Engineer: The target is large ribosomal subunit protein uL23 from Staphylococcus aureus: MEARDILKRPVITEKSSEAMAEDKYTFDVDTRVNKTQVKMAVEEIFNVKVASVNIMNYKPKKKRMGRYQGYTNKRRKAIVTLKEGSIDLFN

The starting binder is a nanobody: QLQLVESGGGLVQAGGSMRLSCAASGTGSIALAGWHRQAPGKQRELVAKILRRRPTYDDSVKGRFTISRDNTKNTVYLQMNSLKVEDTAVYYCAAIPYSDQYPAYWGQGTQVTVSS

Computed backbone of the complex, before any changes:
């Protein structure tokens, strides 16, 4: 699995934007990856050094659409704390 | 869902000042905005970014450039003072909204030329 398949997109919310002041960046990641794969992908893509990675899993939730019932998509997010460098989220 | 239009570029003498504007239209509030520049034959580089109200600058422009934003006009500015010939480049505005739209939205660029 290539680094760009691991890191789907950055997550920019008010909470995640405040965390950037502490060199913490939040990404949507592939649901199949672990902390080590995320660390390697971030370091490869952005040429930085990662101090830690915290994984958050969002399970599918039941969703009702009229008389139909379904589920939201499974989501996985990673909070990546840097020890060296910075990330240019525009690229 | 965002369209970005840069303005304010042109010709200026070294030591002079110039202000670039980036007007955003479309849906969504801007979470992160920035200015990049690309000189002829060089790769595009980040010059300044602003996250909410917190600016960050490349070392080459610290103390000379100021990024700011006006949320009522949905516009991002770059005030450039003490301009040098090496600041000559096409300047691009970029923005990331709070919505789920990734990667960033980019303007078409505005030329800044600093003459000696």

How does it sit?

Analyst: All structures and binding effects here come from computational prediction, not experiment. Numbering is sequential along each chain, with no antibody scheme.

The binder surrounds target Phe90 with Leu32 from CDR1, Ala94, Ile96 and Ala104 from CDR3, and framework residues His36, Leu46 and Trp106. His36 also hydrogen-bonds to target Asp88. In CDR3, Tyr98 and Tyr102 lie along the target stretch from Arg9 to Glu14. CDR2 faces a target helix, with Leu51 against its Ser17 and Met20, and Arg52 salt-bridged to its Glu14.

Engineer: What does Ala33Ser/Gly34Ser/Tyr102Arg do to the binder?

Analyst: Ala33 and Gly34 in CDR1 only graze target Phe90, while Tyr102 rests on target Arg9, Pro10 and Ile12, hydrogen-bonding to the backbone of the latter two. This design is predicted to bind more weakly. It has no reliable pose, so the substitutions cannot be told apart, though losing the tyrosine's contacts may contribute.

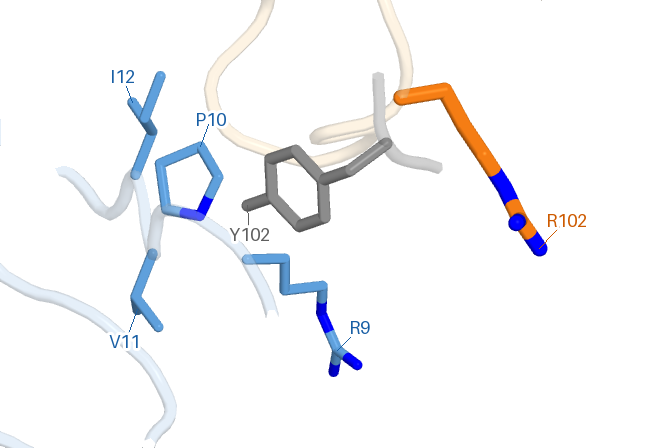
Tyr102Arg beside target Arg9, Pro10, Val11 and Ile12, with the old side chain gray, the new one orange and target residues blue. The close-ups each come from a single predicted structure, whose polar contacts are dashed; some don't hold up in repeat predictions, and the text doesn't count them.

Engineer: What about Leu51Ile?

Analyst: Leu51 sits against target Ser17 and Met20. With isoleucine, the design is predicted to bind more tightly and becomes the parent, the design that is built on. Ile51 keeps both contacts. Binder Leu32 gains target Met20, and binder Arg52 settles against target Ser17 and Glu18, although binder Ala31 leaves target Ile12 and His36 loses its hydrogen bond. Branching nearer the backbone may seat CDR2 better on the helix.

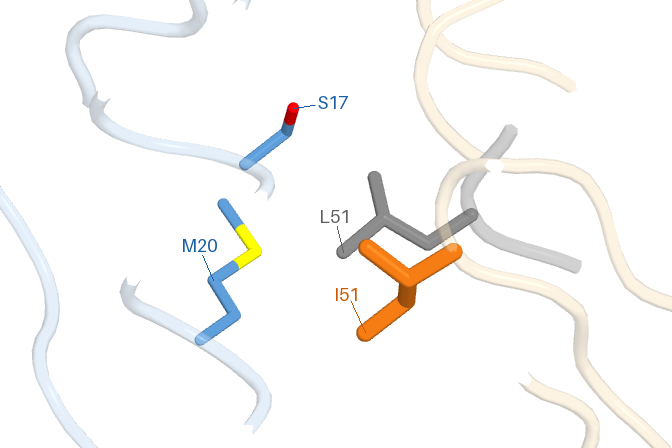
Leu51Ile with target Ser17 and Met20.

Engineer: And Arg52Tyr, next door?

Analyst: Arg52 now lies on target Ser17 and forms a salt bridge with target Glu18. Predicted binding is weaker than the parent's. The tyrosine only brushes target Glu14 and Glu18, and binder Ser99 loses a backbone hydrogen bond to target Ile12. This acidic patch probably prefers a positive charge.

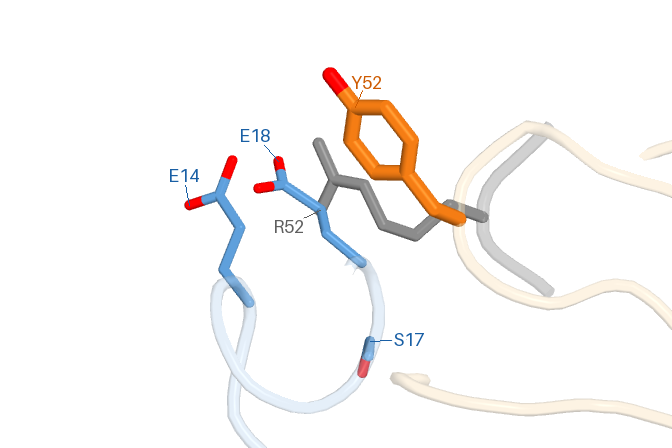
Arg52Tyr with target Glu14, Ser17 and Glu18.

Engineer: How does Gln101Glu in CDR3 fare?

Analyst: Gln101 has only glancing contact with target Arg9. The design is predicted to bind about as tightly, and the parent stays. Glu101 is just as marginal, apparently too peripheral to profit from the opposite charge. Binder His36 regains its hydrogen bond to target Asp88 without evident benefit.

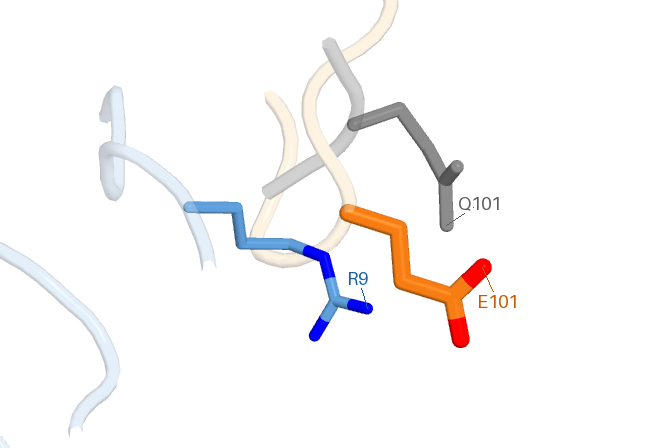
Gln101Glu with target Arg9.

Engineer: What happens with Tyr98Asp/Ser99Asp/Asp100Tyr?

Analyst: In CDR3, Tyr98 covers target Ile12, Thr13 and Glu14, and Ser99 pairs backbones with Ile12. Asp100 touches target Val11 and forms a salt bridge with target Arg75, but lies near the like-charged target Asp28. The design is predicted to bind far more weakly. The pose shifts: Asp98 has no stable partner, Asp99 skims target Arg9, and Tyr100 meets target Pro10. Losing the ring's packing, the backbone bond and the salt bridge together is a likely cause.

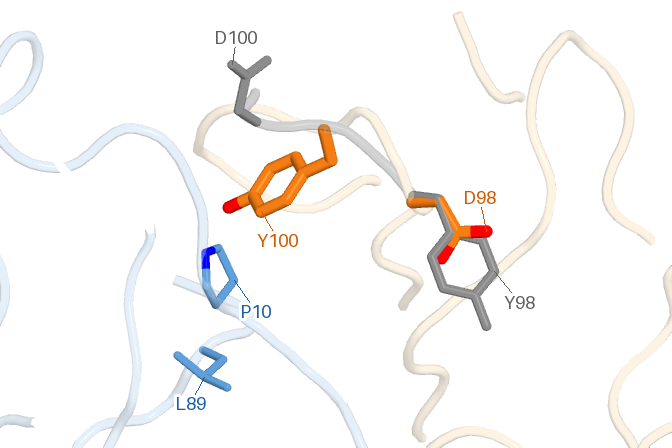
Asp100Tyr and Tyr98Asp with target Pro10 and Leu89, the old binder laid onto the new pose.

Engineer: And Leu32Asn/Tyr98Glu/Asp100Leu?

Analyst: Leu32 nestles among target Ile12, Met20, Leu89 and Phe90, and the other two make the contacts just described. Much weaker binding is predicted, with no dependable placement on the target. A polar amide plausibly suits that hydrophobic patch poorly, but the CDR3 substitutions could matter as much.

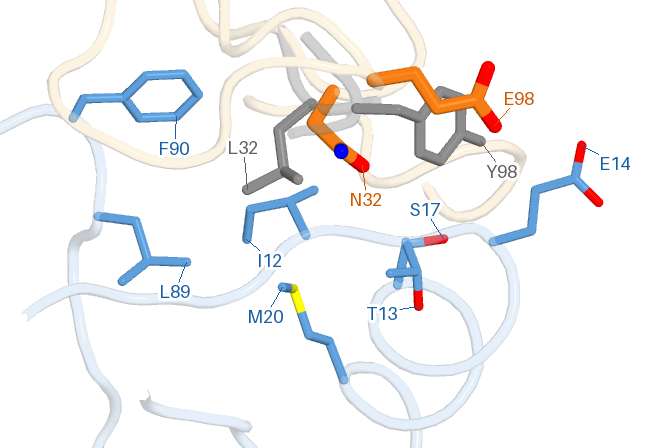
Leu32Asn and Tyr98Glu laid onto the parent's pose, with target Ile12, Thr13, Glu14, Met20, Leu89 and Phe90.

Engineer: What does Tyr98His do alone?

Analyst: It replaces the ring spanning target Ile12 to Glu14, and the design is predicted to bind more weakly. Histidine keeps only target Glu14, and binder Ser99 loses its backbone bond. The smaller, more polar ring seems to cover too little of this stretch.

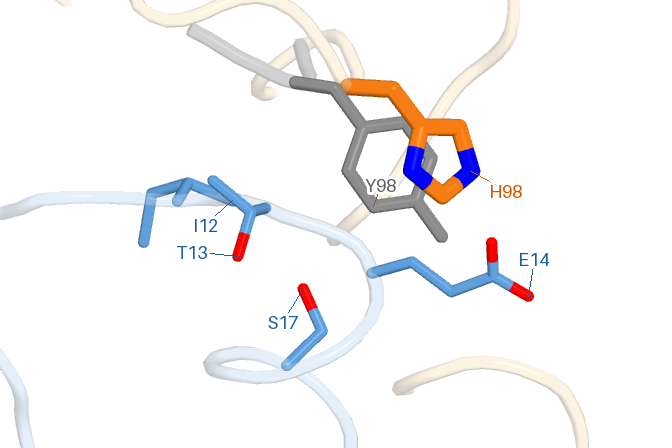
Tyr98His with target Ile12, Thr13, Glu14 and Ser17.

Engineer: And Tyr98Asp alone?

Analyst: The same tyrosine contacts are at stake, and the prediction is again weaker binding. Asp98 finds no lasting contact, while binder Leu32 and Arg52 lose packing against the target helix. A short carboxylate offers little surface, and target Glu14 may repel it.

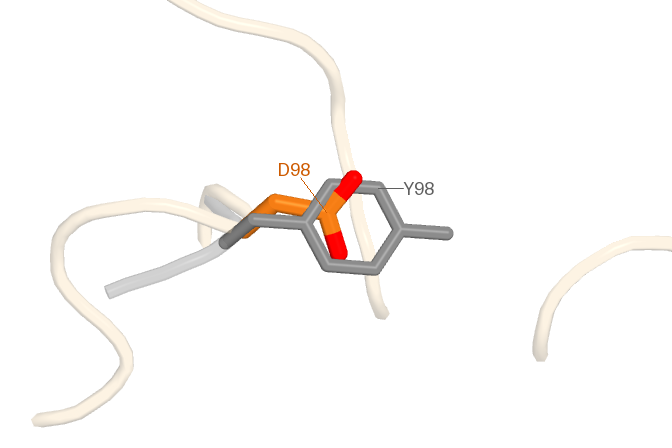
Tyr98Asp, the old binder laid onto the new pose, with no target residue close enough to draw.

Engineer: How about Pro97Val/Tyr98Asp/Ser99Asp?

Analyst: Pro97 grazes target Ile12, which Tyr98 lies against and Ser99 hydrogen-bonds to. Predicted binding is essentially unchanged, so the parent stays. In a shifted pose, Val97 has no steady partner, and Asp98 and Asp99 merely brush target Ile12 and Arg9, respectively. Binder Ala31 gains target Ile12, and binder His36 and Leu46 engage target Asp88. Those gains may offset the losses, so the cost of removing Tyr98 appears to depend on its neighbours.

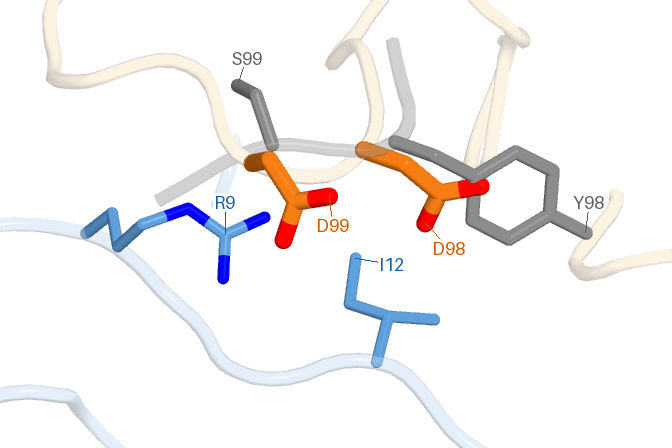
Tyr98Asp and Ser99Asp with target Arg9 and Ile12, the old binder laid onto the new pose.

Engineer: What comes of Ala33Gln/Arg52Lys/Ile96Val?

Analyst: Ala33 skims target Phe90, Arg52 holds target Ser17 and Glu18, and Ile96 presses on target Leu89 and Phe90. This one is predicted to bind more weakly. Gln33 stays peripheral, Lys52 forms salt bridges with target Glu14 and Glu18 but lacks arginine's packing, and Val96 trades target Leu89 for Ile12. Charge alone may be insufficient at position 52, though nothing isolates that substitution.

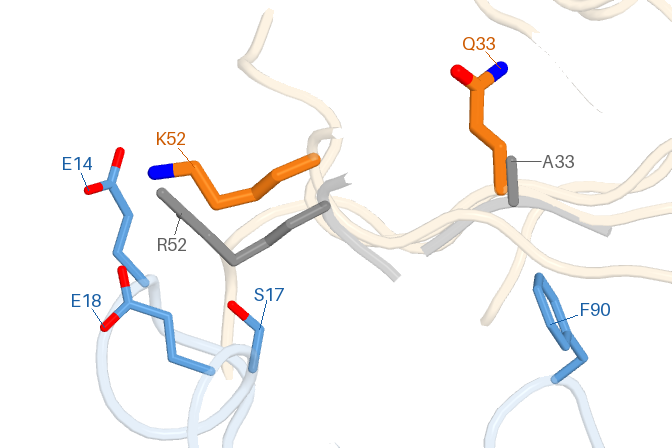
Arg52Lys and Ala33Gln with target Glu14, Ser17, Glu18 and Phe90.

Engineer: And Ile51Tyr/Ile96Trp/Asp100Met?

Analyst: Ile51 contacts target Ser17 and Met20, Ile96 target Leu89 and Phe90, and Asp100 target Val11 and Arg75. Binding is expected to be far weaker, and no trustworthy pose emerges. The large rings may overcrowd the interface, and methionine cannot keep the salt bridge.

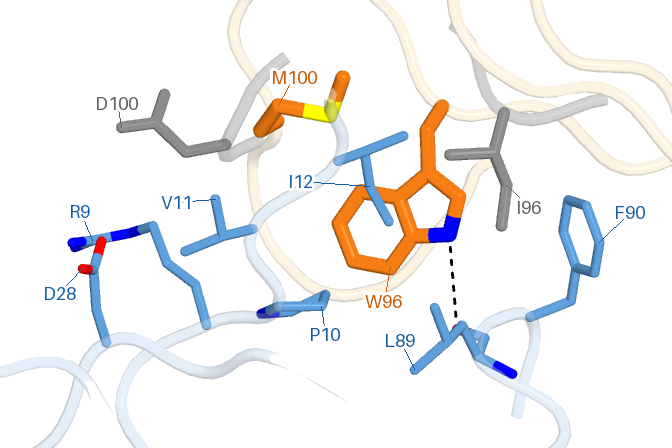
Ile96Trp and Asp100Met with target residues including Val11, Ile12, Asp28, Leu89 and Phe90.

Engineer: What about Tyr98Leu?

Analyst: The parent's tyrosine reaches target Ile12, Thr13 and Glu14. With leucine, the design is predicted to bind more weakly. Only the Thr13 contact survives, and contacts elsewhere hold. That suggests the broad ring supplies something that hydrophobicity alone does not.

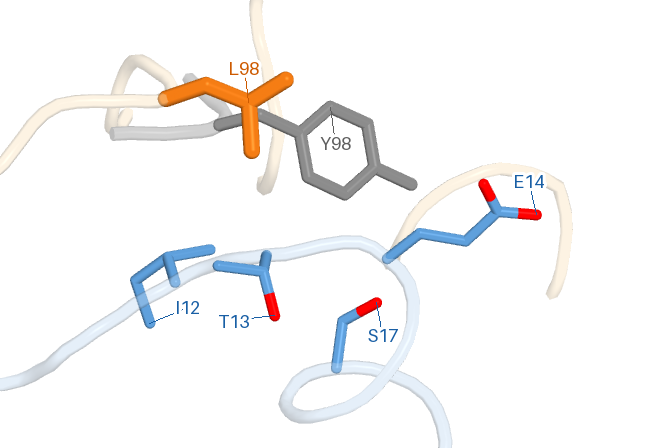
Tyr98Leu with target Ile12, Thr13, Glu14 and Ser17.

Engineer: How does Ala33Phe/Ala94Tyr/Tyr102Leu compare?

Analyst: Ala33 borders target Phe90 and Ala94 sits directly against it. In this parent, Tyr102 touches target Pro10 and hydrogen-bonds to the backbone of target Asn91. The design is predicted to bind far more weakly, and its placement is uncertain. Tyr94 might take up the room target Phe90 needs, and leucine's side chain cannot hydrogen-bond, but their shares are unknown.

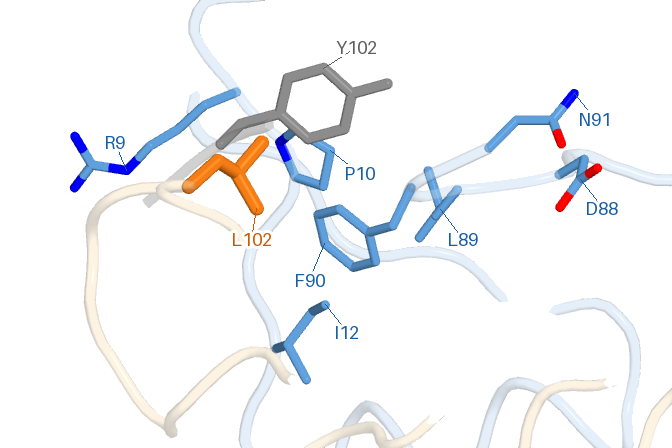
Tyr102Leu with target residues including Arg9, Pro10, Phe90 and Asn91.

Engineer: And Gly28Ser/Ala33Tyr/Ile51Val?

Analyst: Gly28 in CDR1 has no consistent target contact, Ala33 grazes target Phe90, and Ile51 rests on target Ser17 and Met20. Tighter binding is predicted, and all three substitutions pass into the new parent. Each new residue has much the same contacts as the old, so these do not explain the gain.

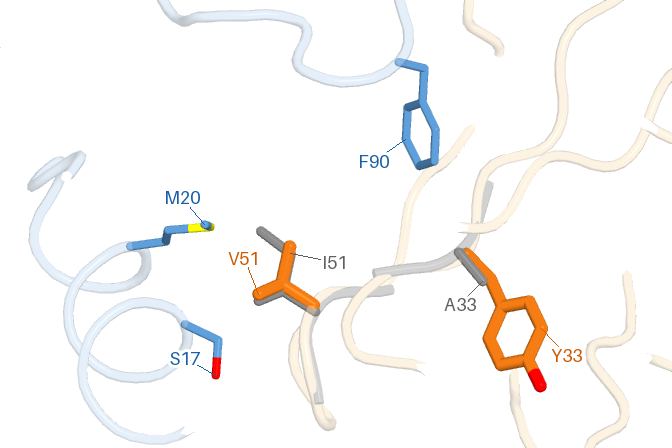
Ile51Val and Ala33Tyr with target Ser17, Met20 and Phe90.

Engineer: What does Arg52Tyr do in this parent?

Analyst: Arg52 still lies against target Ser17 and pairs with target Glu18. The design is predicted to bind far more weakly. Tyr52 touches and hydrogen-bonds to target Glu14, but binder Leu32 loses target Met20 and binder Tyr98 loses target Ile12. A neutral hydrogen bond seems a poor exchange for arginine's charge and packing.

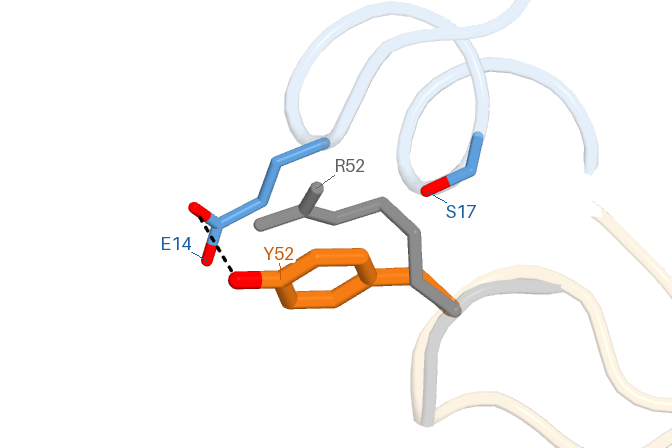
Arg52Tyr with target Glu14 and Ser17, the old binder laid onto the new pose.

Engineer: And Ser99Asp by itself?

Analyst: In the current parent, Ser99 only brushes target Ile12. This design is predicted to bind more tightly and becomes the parent. Asp99 makes the backbone hydrogen bond with Ile12 that serine makes in an earlier parent. Since that bond joins main chains, the aspartate probably helps indirectly, perhaps by favoring a suitable loop shape.

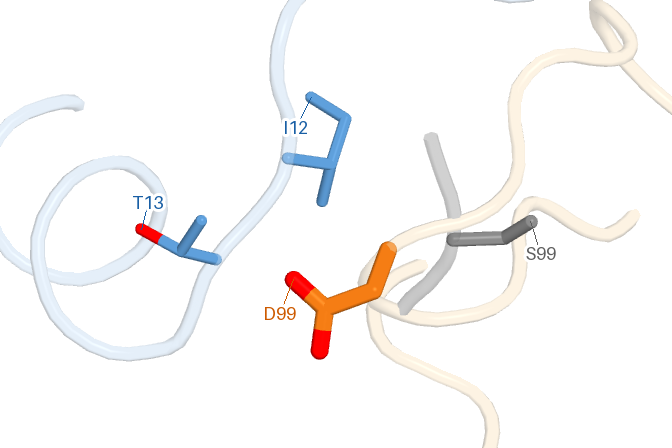
Ser99Asp with target Ile12 and Thr13.

Engineer: What about Tyr33Ala?

Analyst: Tyr33 makes only faint contact with target Phe90. Restoring alanine weakens predicted binding, so tyrosine stays. Ala33 is equally peripheral, while binder Leu32 gains target Leu89 and binder Tyr98 loses target Ile12. This isolates a contribution from Tyr33, possibly through supporting the neighbouring loops.

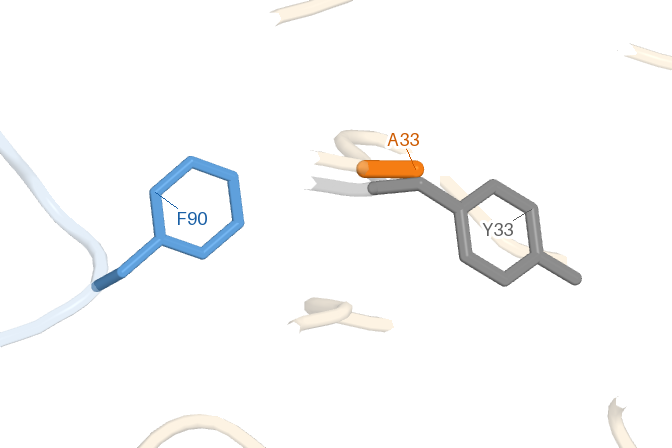
Tyr33Ala with target Phe90.

Engineer: Which design is best overall?

Analyst: The one carrying Gly28Ser/Ala33Tyr/Leu51Val/Ser99Asp relative to the start: QLQLVESGGGLVQAGGSMRLSCAASGTSSIALYGWHRQAPGKQRELVAKIVRRRPTYDDSVKGRFTISRDNTKNTVYLQMNSLKVEDTAVYYCAAIPYDDQYPAYWGQGTQVTVSS

It is predicted to bind far more tightly than the starting design, with moderate confidence in the modelled interface.

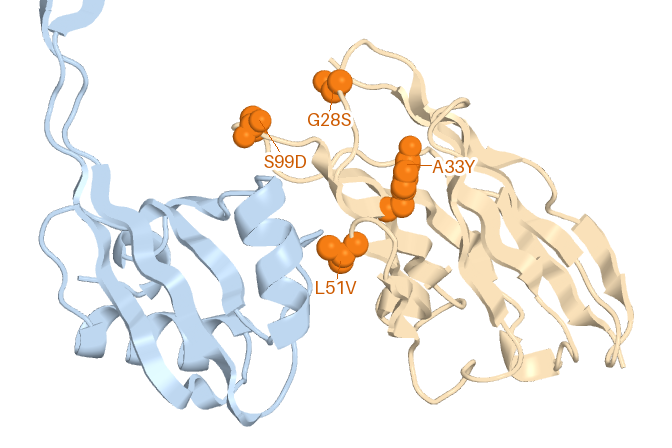
The whole final complex, target pale blue and binder pale orange, with side chains that differ from the start as orange spheres.

Engineer: So what does this target want from a binder?

Analyst: The predictions favor a largely hydrophobic cradle for target Phe90, formed by binder Leu32, His36, Leu46, Ala94, Ile96, Ala104 and Trp106, with tyrosine preferred over alanine nearby at 33. Against the target helix, they favor a compact branched residue at binder position 51, isoleucine or valine, on target Ser17 and Met20, and arginine at 52 to pack and pair with target Glu18. Along target Ile12 to Glu14, they favor tyrosine at binder position 98 and aspartate at 99, whose backbone bonds to Ile12.

They argue against tyrosine at 52 and against replacing Tyr98 alone with histidine, leucine or aspartate. A polar residue at 32 and bulky aromatics at 51, 94 or 96 also look best avoided, though that evidence comes only from combined substitutions.